# Side-chain edits in a minibinder against a Marinomonas head-tail joining protein

The target is a head-tail joining protein from Marinomonas, or possibly one domain of it.

Target sequence: MSDPFAMLDDAVVEHFGMAGTATDLEGNVTPIKVDVNDSFLDLMSGDVTINASEPKLGGKGIDWITQDHELEIKGARYRVNRDPETDIHGWSEIQVSRIYDQN

Starting minibinder: SPPLSRLQFLIVKLVIIMVGKEKAVFHVRVFDFDTGRIVDLVIEAWQDDNGKPQISVEASAPLSKRKINEVFRLVREAGKTGRYEYHVIRQ

A model of the two together, with the target as the first chain:
Amino acid sequence: MSDPFAMLDDAVVEHFGMAGTATDLEGNVTPIKVDVNDSFLDLMSGDVTINASEPKLGGKGIDWITQDHELEIKGARYRVNRDPETDIHGWSEIQVSRIYDQN
Amino acid sequence: SPPLSRLQFLIVKLVIIMVGKEKAVFHVRVFDFDTGRIVDLVIEAWQDDNGKPQISVEASAPLSKRKINEVFRLVREAGKTGRYEYHVIRQ
């Protein structure tokens, strides 16, 4: 049964989440699906309003992601800035930074 | 306070209706500081016959995908603070 917020969170991840991967220090790769709030990705999708200051990810079942992981979503790579903040409903938010490989 | 804290939605009212145990209906009223408009949304979340999560969003004015995602985040925050009405409808 039915926590309406859990139902909404599941549906949001399913239909608005982006597929990606998390790679640990040992090179183990785990698939993830997360809600991405990154102004650069929003701008490339054609949205006209940019208000997010720092990229962050949201989702369920991702509280295992730590600063020891590197994330990749739609070709963009991210480091994890601090351990996830997870609410009592199991939704986690993770502050991240873009990684640029060259230069 | 910085102007950017007022350039997003402000949730004005959130009413949640559970239809039986199968559908959650979120009636959301937001104030859009960018346009100065009140926007009413109806968001429905359910599982289809295969158990796959589904969602429907209707809004009284056009909203970008980014703004719809911001509404989802604001609903989540309202849930943390208990700032909503909650009803159950049996079918």

All structures and effects on binding described here are predictions from computer models of the interface, not measurements.

## The binder's helix and second strand

The first variant changes K to Y at position 67, in the binder's helix, and performs about as well in silico as the starting design. Neither lysine nor tyrosine makes a steady contact with the target, which probably explains the indifference. Nearby, binder N69 gains a hydrogen bond to target D35, while binder R73 loses its salt bridge to D35 and its packing against target N37. The starting design remains the parent sequence, the best design so far and the one on which the next edit is made.

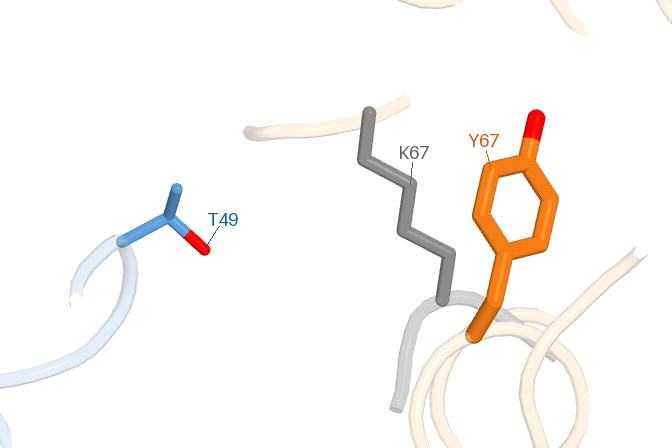
The edit K to Y at position 67 near target T49, with the old side chain in gray, the new one in orange and the target in blue. Only one of the repeated predictions is pictured each time, with dashes for its possible hydrogen bonds; the text follows the consensus of the predictions, so the two can differ.

With R to W at position 76, further along the helix, the variant underperforms the parent sequence in silico. The arginine forms a salt bridge with target D9 and lies against target W91. Tryptophan keeps the W91 contact but has no charge to offer D9. Elsewhere, binder R66 trades its packing on target D42 for a salt bridge with target D38, and binder R73 loses its bridge to D35. The missing charge pair at D9 is a likely cost, and the arginine stays.

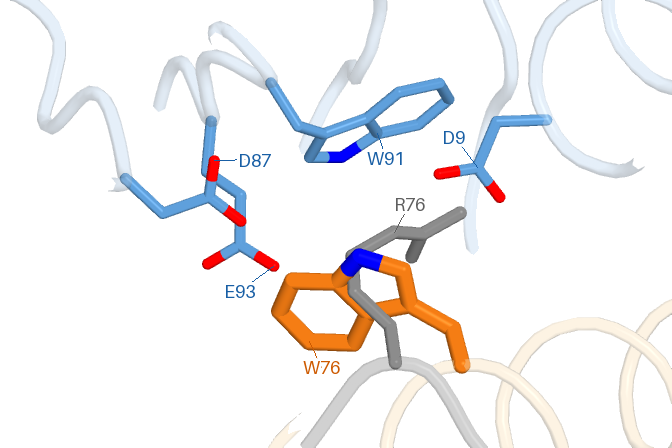
R to W at position 76, with target D9, D87, W91 and E93.

Changing F to T at position 26, in the second strand, gives a variant that underperforms by a wide margin in silico. The phenylalanine rests on P4, F5 and L8, a hydrophobic patch at the start of the target's N-terminal helix. With threonine, the model cannot place the binder on the target with confidence, so the new contacts are unknown. A short, partly polar side chain presumably cannot cover what the ring covers. The edit is discarded.

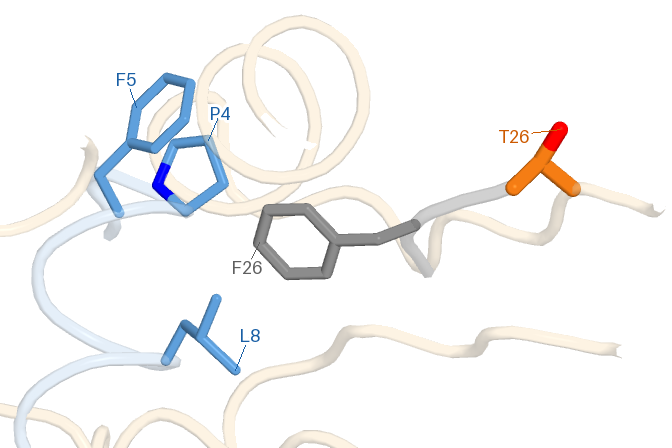
F to T at position 26, with the variant laid onto the earlier design's pose beside target P4, F5 and L8.

The edit K to R at position 80, in the helix, yields a variant that greatly outperforms the parent sequence in silico. Lysine only packs against target D87, whereas arginine forms salt bridges with both D87 and target E93. Since the charge is unchanged, the advantage probably lies in geometry: the broad guanidinium group reaches a little further and can donate hydrogen bonds in several directions. This variant becomes the parent sequence, and R80 is carried forward.

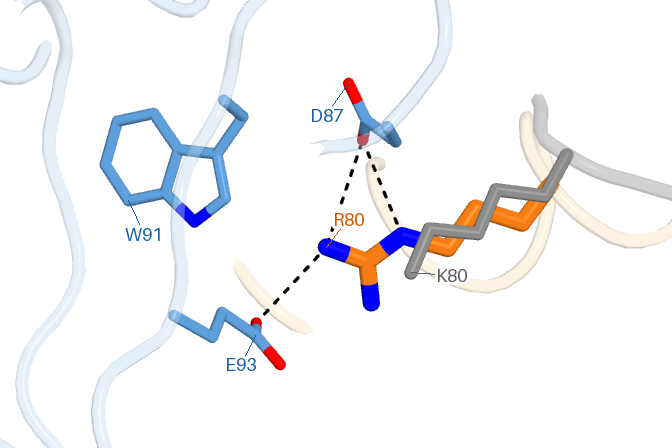
K to R at position 80, with target D87, W91 and E93.

Next, N to S at position 69 underperforms the new parent sequence heavily in silico. The asparagine, also in the helix, only grazes target F16 and D35. Serine makes a hydrogen bond to D35, but binder R73 loses its salt bridge to that same aspartate. Smaller shifts accompany this exchange, including a new hydrogen bond from binder Q54 to target H15 and the loss of binder A45's contact with target L8. The serine's bond may be poor compensation for a charge pair, although the first variant made a similar exchange without harm, so the contacts do not fully explain the drop. The serine is not kept.

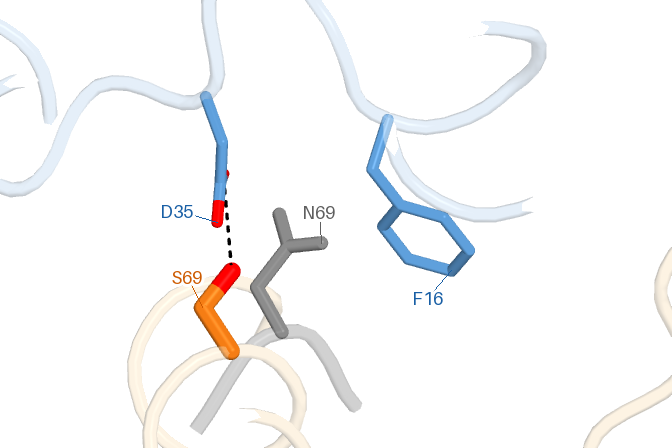
N to S at position 69, with target F16 and D35.

## The fourth strand and the helix's hydrophobic face

In silico, Q to R at position 54 neither outperforms nor underperforms the parent sequence to any clear degree. Both side chains, projecting from the fourth strand, merely brush target A11 and H15. The added charge finds no partner, and a hydrogen bond gained between binder E22 and target S2 brings no evident benefit. The parent sequence is unchanged.

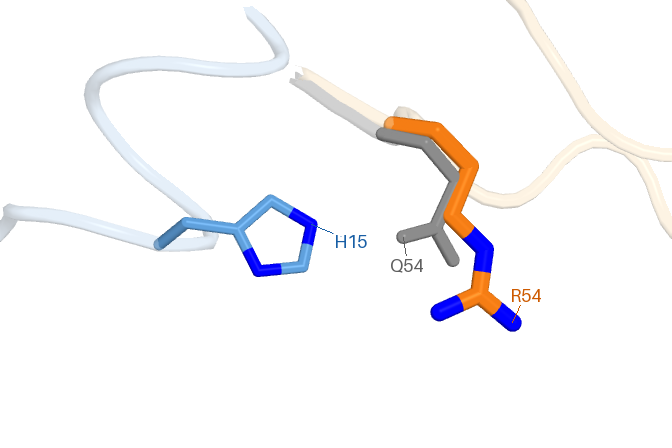
Q to R at position 54, beside target H15.

A variant with V to E at position 75 underperforms severely in silico. The valine, in the helix, sits against target F5 and L8, the same patch that binder F26 helps to cover. With glutamate, no reliable bound arrangement emerges. Burying a carboxylate among nonpolar side chains means stripping away its water without supplying a partner, which plausibly accounts for the result. Valine is retained.

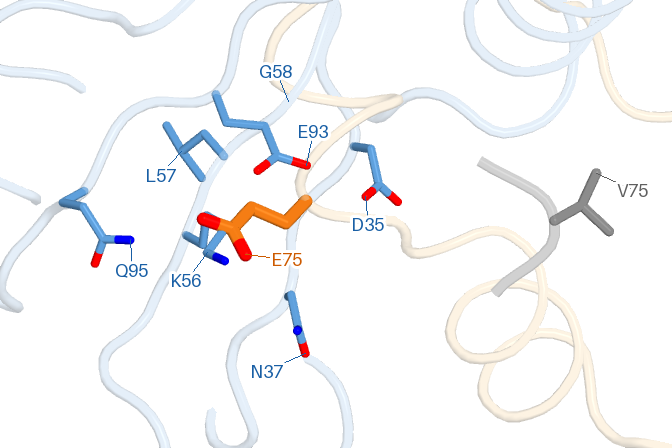
V to E at position 75, with the variant laid onto the earlier design's pose and target residues including D35, N37, K56 and E93 drawn.

The edit I to E at position 55, in the fourth strand, leads to large underperformance in silico. Isoleucine packs against A11, H15 and F16 at the far end of the target's N-terminal helix. Glutamate still touches A11 and H15 but loses F16, and the backbone hydrogen bond between binder P53 and H15 also disappears. The strand appears to need a hydrophobic side chain here to stay well seated on the helix, and the edit is dropped.

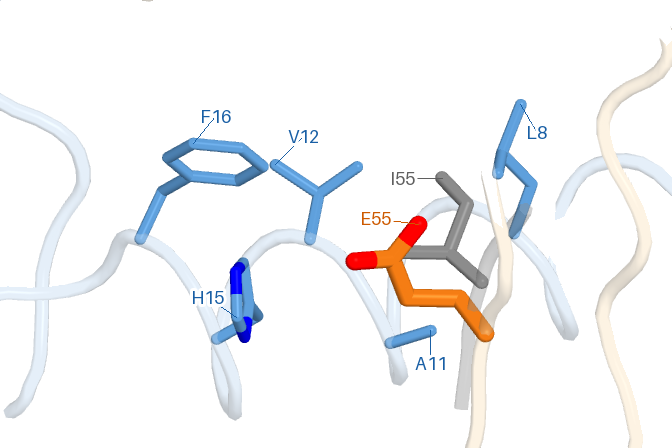
I to E at position 55, with target L8, A11, V12, H15 and F16.

When the edit is F to Y at position 72, the variant substantially underperforms in silico. Both rings reach from the binder's helix to target V12 and F16, and the only contact lost is between binder R66 and target D47. The contacts therefore say little about the cause. One possibility is that the added hydroxyl is crowded, or left without a hydrogen-bond partner, in these nonpolar surroundings. Phenylalanine stays.

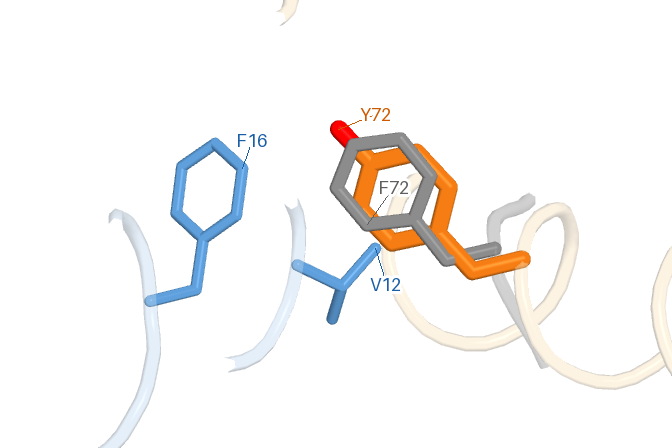
F to Y at position 72, with target V12 and F16.

## Around the target's first helical turns

Returning to the second strand, F to R at position 26 underperforms the parent sequence by a long way in silico. As with threonine, the model finds no dependable placement for the binder. Arginine has the length that threonine lacks, but it brings a charge to the nonpolar surface of target P4, F5 and L8. Size alone seems insufficient to replace the phenylalanine, which is retained.

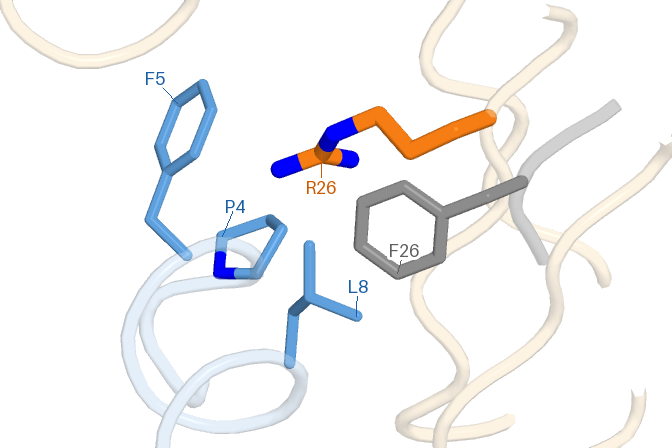
F to R at position 26, with target P4, F5 and L8.

The variant carrying A to V at position 45, in the third strand, markedly underperforms in silico. Valine touches target M7 and L8, just as alanine does, so the extra bulk reaches nothing new. Binder N69 gains a hydrogen bond to target D35 and binder F72 reaches L8, but binder A24 loses target P4 and binder I68 loses target F16. These scattered changes suggest that the branched side chain nudges the partners out of their close fit. The edit is set aside.

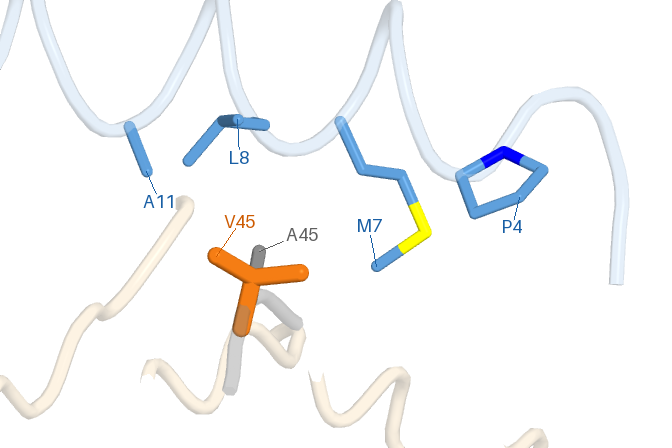
A to V at position 45, with target P4, M7, L8 and A11.

For R to Y at position 76, the result in silico is severe underperformance. Like tryptophan, tyrosine keeps the contact with target W91 and forfeits the salt bridge with target D9. Binder M18, Y86 and R90 gain contacts near the target's N-terminus, while binder I68 loses target F16 and binder Y84 loses target F5. A hydroxyl is apparently no substitute for the positive charge, and R76 remains.

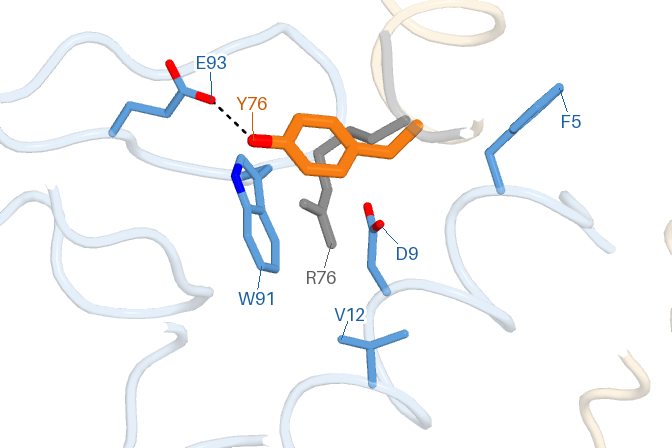
R to Y at position 76, with target F5, D9, V12, W91 and E93.

Introducing E to P at position 22, in the second strand, makes the design underperform greatly in silico. Glutamate has only a glancing contact with target M7. Proline packs against target M1, as binder I16 now does too. These gains do not explain the outcome. Proline lacks a backbone amide hydrogen and restricts the chain's conformation, so it may disturb the strand, and contacts with a probably mobile terminus may be worth little. It is not carried forward.

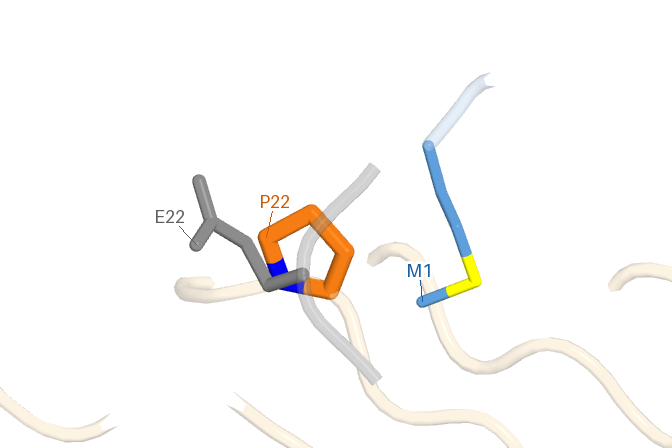
E to P at position 22, beside target M1.

The edit I to M at position 16, in the binder's first strand, leaves the design level with the parent sequence in silico. Isoleucine lies on target P4 and F5, whereas the more flexible methionine meets target M1, S2 and M7. Binder M18 also reaches M1, and binder E22 forms hydrogen bonds with target S2. The new contacts at the terminus seem merely to offset those surrendered, and the parent sequence keeps its isoleucine.

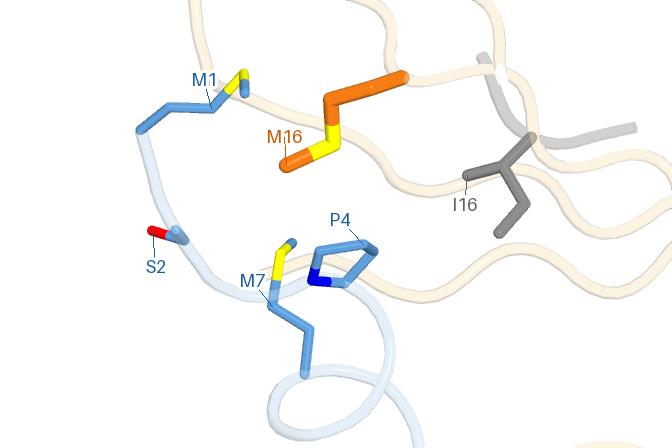
I to M at position 16, with the old binder laid onto the new pose beside target M1, S2, P4 and M7.

## Along the target's N-terminal helix

With R to F at position 76, the variant underperforms sharply in silico. The ring packs against target L8, D9 and V12, giving up both the salt bridge to D9 and the contact with target W91, which binder R80 now touches. Binder R66 and I68 also lose contacts. Tryptophan, tyrosine and phenylalanine all sacrifice the charge pair with D9, which makes its loss the simplest shared explanation. Arginine is kept once more.

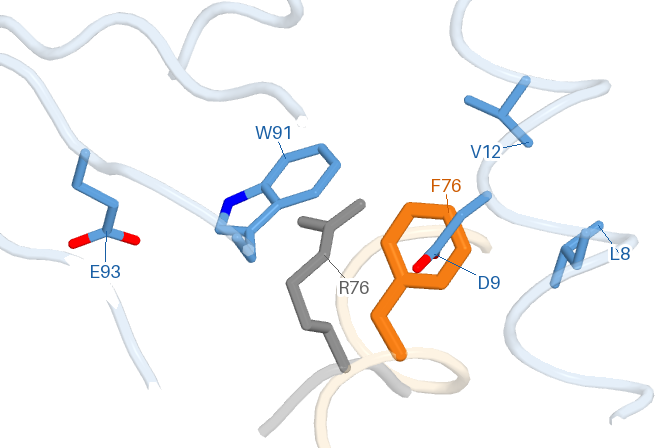
R to F at position 76, with target L8, D9, V12, W91 and E93.

The edit F to L at position 26 considerably underperforms the parent sequence in silico. Leucine holds on to target F5 and L8 but no longer reaches target P4. Unlike threonine and arginine, it still yields a defined complex, which is consistent with a need for hydrophobicity. Yet the broad aromatic face appears necessary to span the whole patch, and F26 stays.

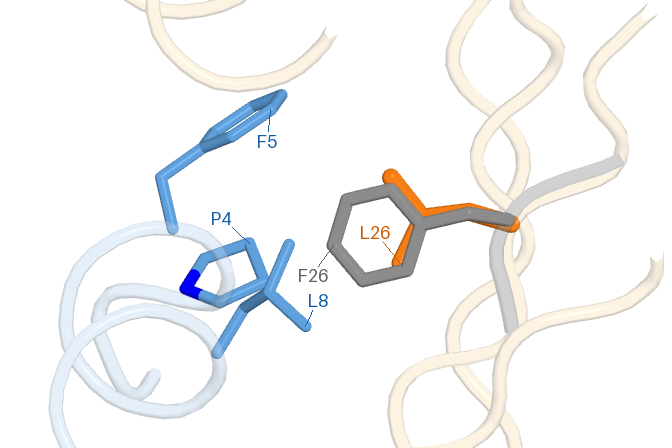
F to L at position 26, with target P4, F5 and L8.

Changing N to L at position 69 produces a variant that outperforms the parent sequence in silico. Where asparagine only skims target F16 and D35, leucine packs against the F16 ring. Binder F72 additionally reaches target L8, and binder R73 adds a hydrogen bond to target N37 while keeping its salt bridge to D35. Read alongside the serine variant, this suggests that the position is better used to cover F16 than to bond with D35. The variant, with both L69 and R80, becomes the parent sequence.

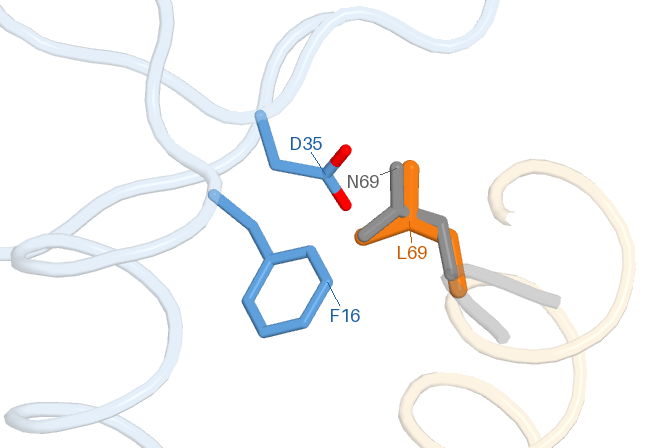
N to L at position 69, with target F16 and D35.

Against this parent sequence, A to L at position 45 underperforms by a large margin in silico. Alanine here touches only target M7, while leucine touches both M7 and L8. The neighbouring contacts rearrange, however: binder L14 gains target P4 and F5, binder I16 loses F5, and binder M18 loses P4 and M7. As with valine, the larger side chain probably displaces good packing, and alanine is retained.

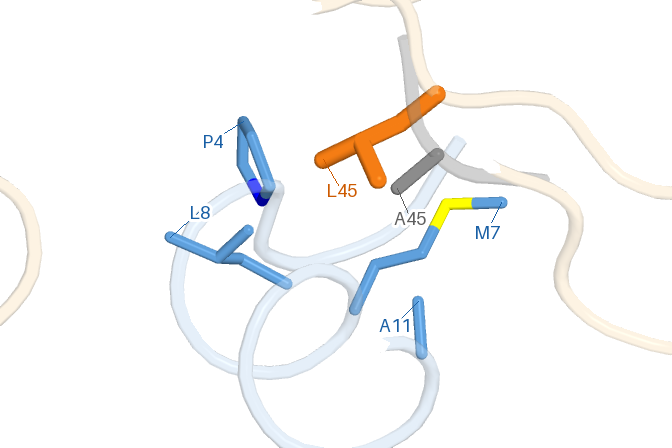
A to L at position 45, with target P4, M7, L8 and A11.

## What the target asks of a binder

The best design carries two edits, K to R at position 80 and N to L at position 69. It greatly outperforms the starting design in silico, and its interface is predicted with confidence.

Final sequence: SPPLSRLQFLIVKLVIIMVGKEKAVFHVRVFDFDTGRIVDLVIEAWQDDNGKPQISVEASAPLSKRKILEVFRLVREAGRTGRYEYHVIRQ

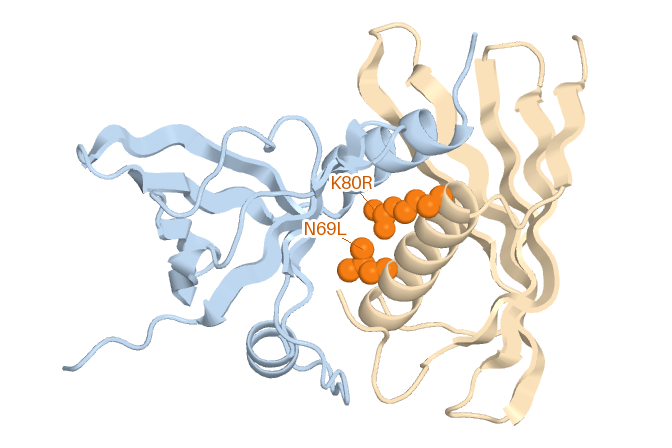
The final complex, with the target in pale blue, the binder in pale orange and the side chains that differ from the start as orange spheres.

The predictions favor a closely fitted hydrophobic cover for the target's N-terminal helix. At one end, target P4, F5 and L8 call for an aromatic ring at binder position 26, supported by the nonpolar V75. Binder position 45, facing target M7, is best left as small as alanine. At the other end, target A11, V12, H15 and F16 suit the hydrophobic group formed by binder I55, L69 and F72.

Around this core, the models favor positive side chains placed where they can reach the target's acidic residues. Binder R76 pairs with target D9, and binder R80 bridges target D87 and E93 as lysine does not. Binder K52 and R73 pair with target E14 and D35, respectively, although neither was edited. Binder positions 16, 54 and 67 tolerate the replacements tried, without predicted gain.

The predictions disfavor charges at binder positions 26, 55 and 75, smaller side chains at 26, a hydroxyl on the ring at 72, and added bulk at 45. They also argue against serine at 69, proline at 22, and any aromatic replacement that costs position 76 its salt bridge.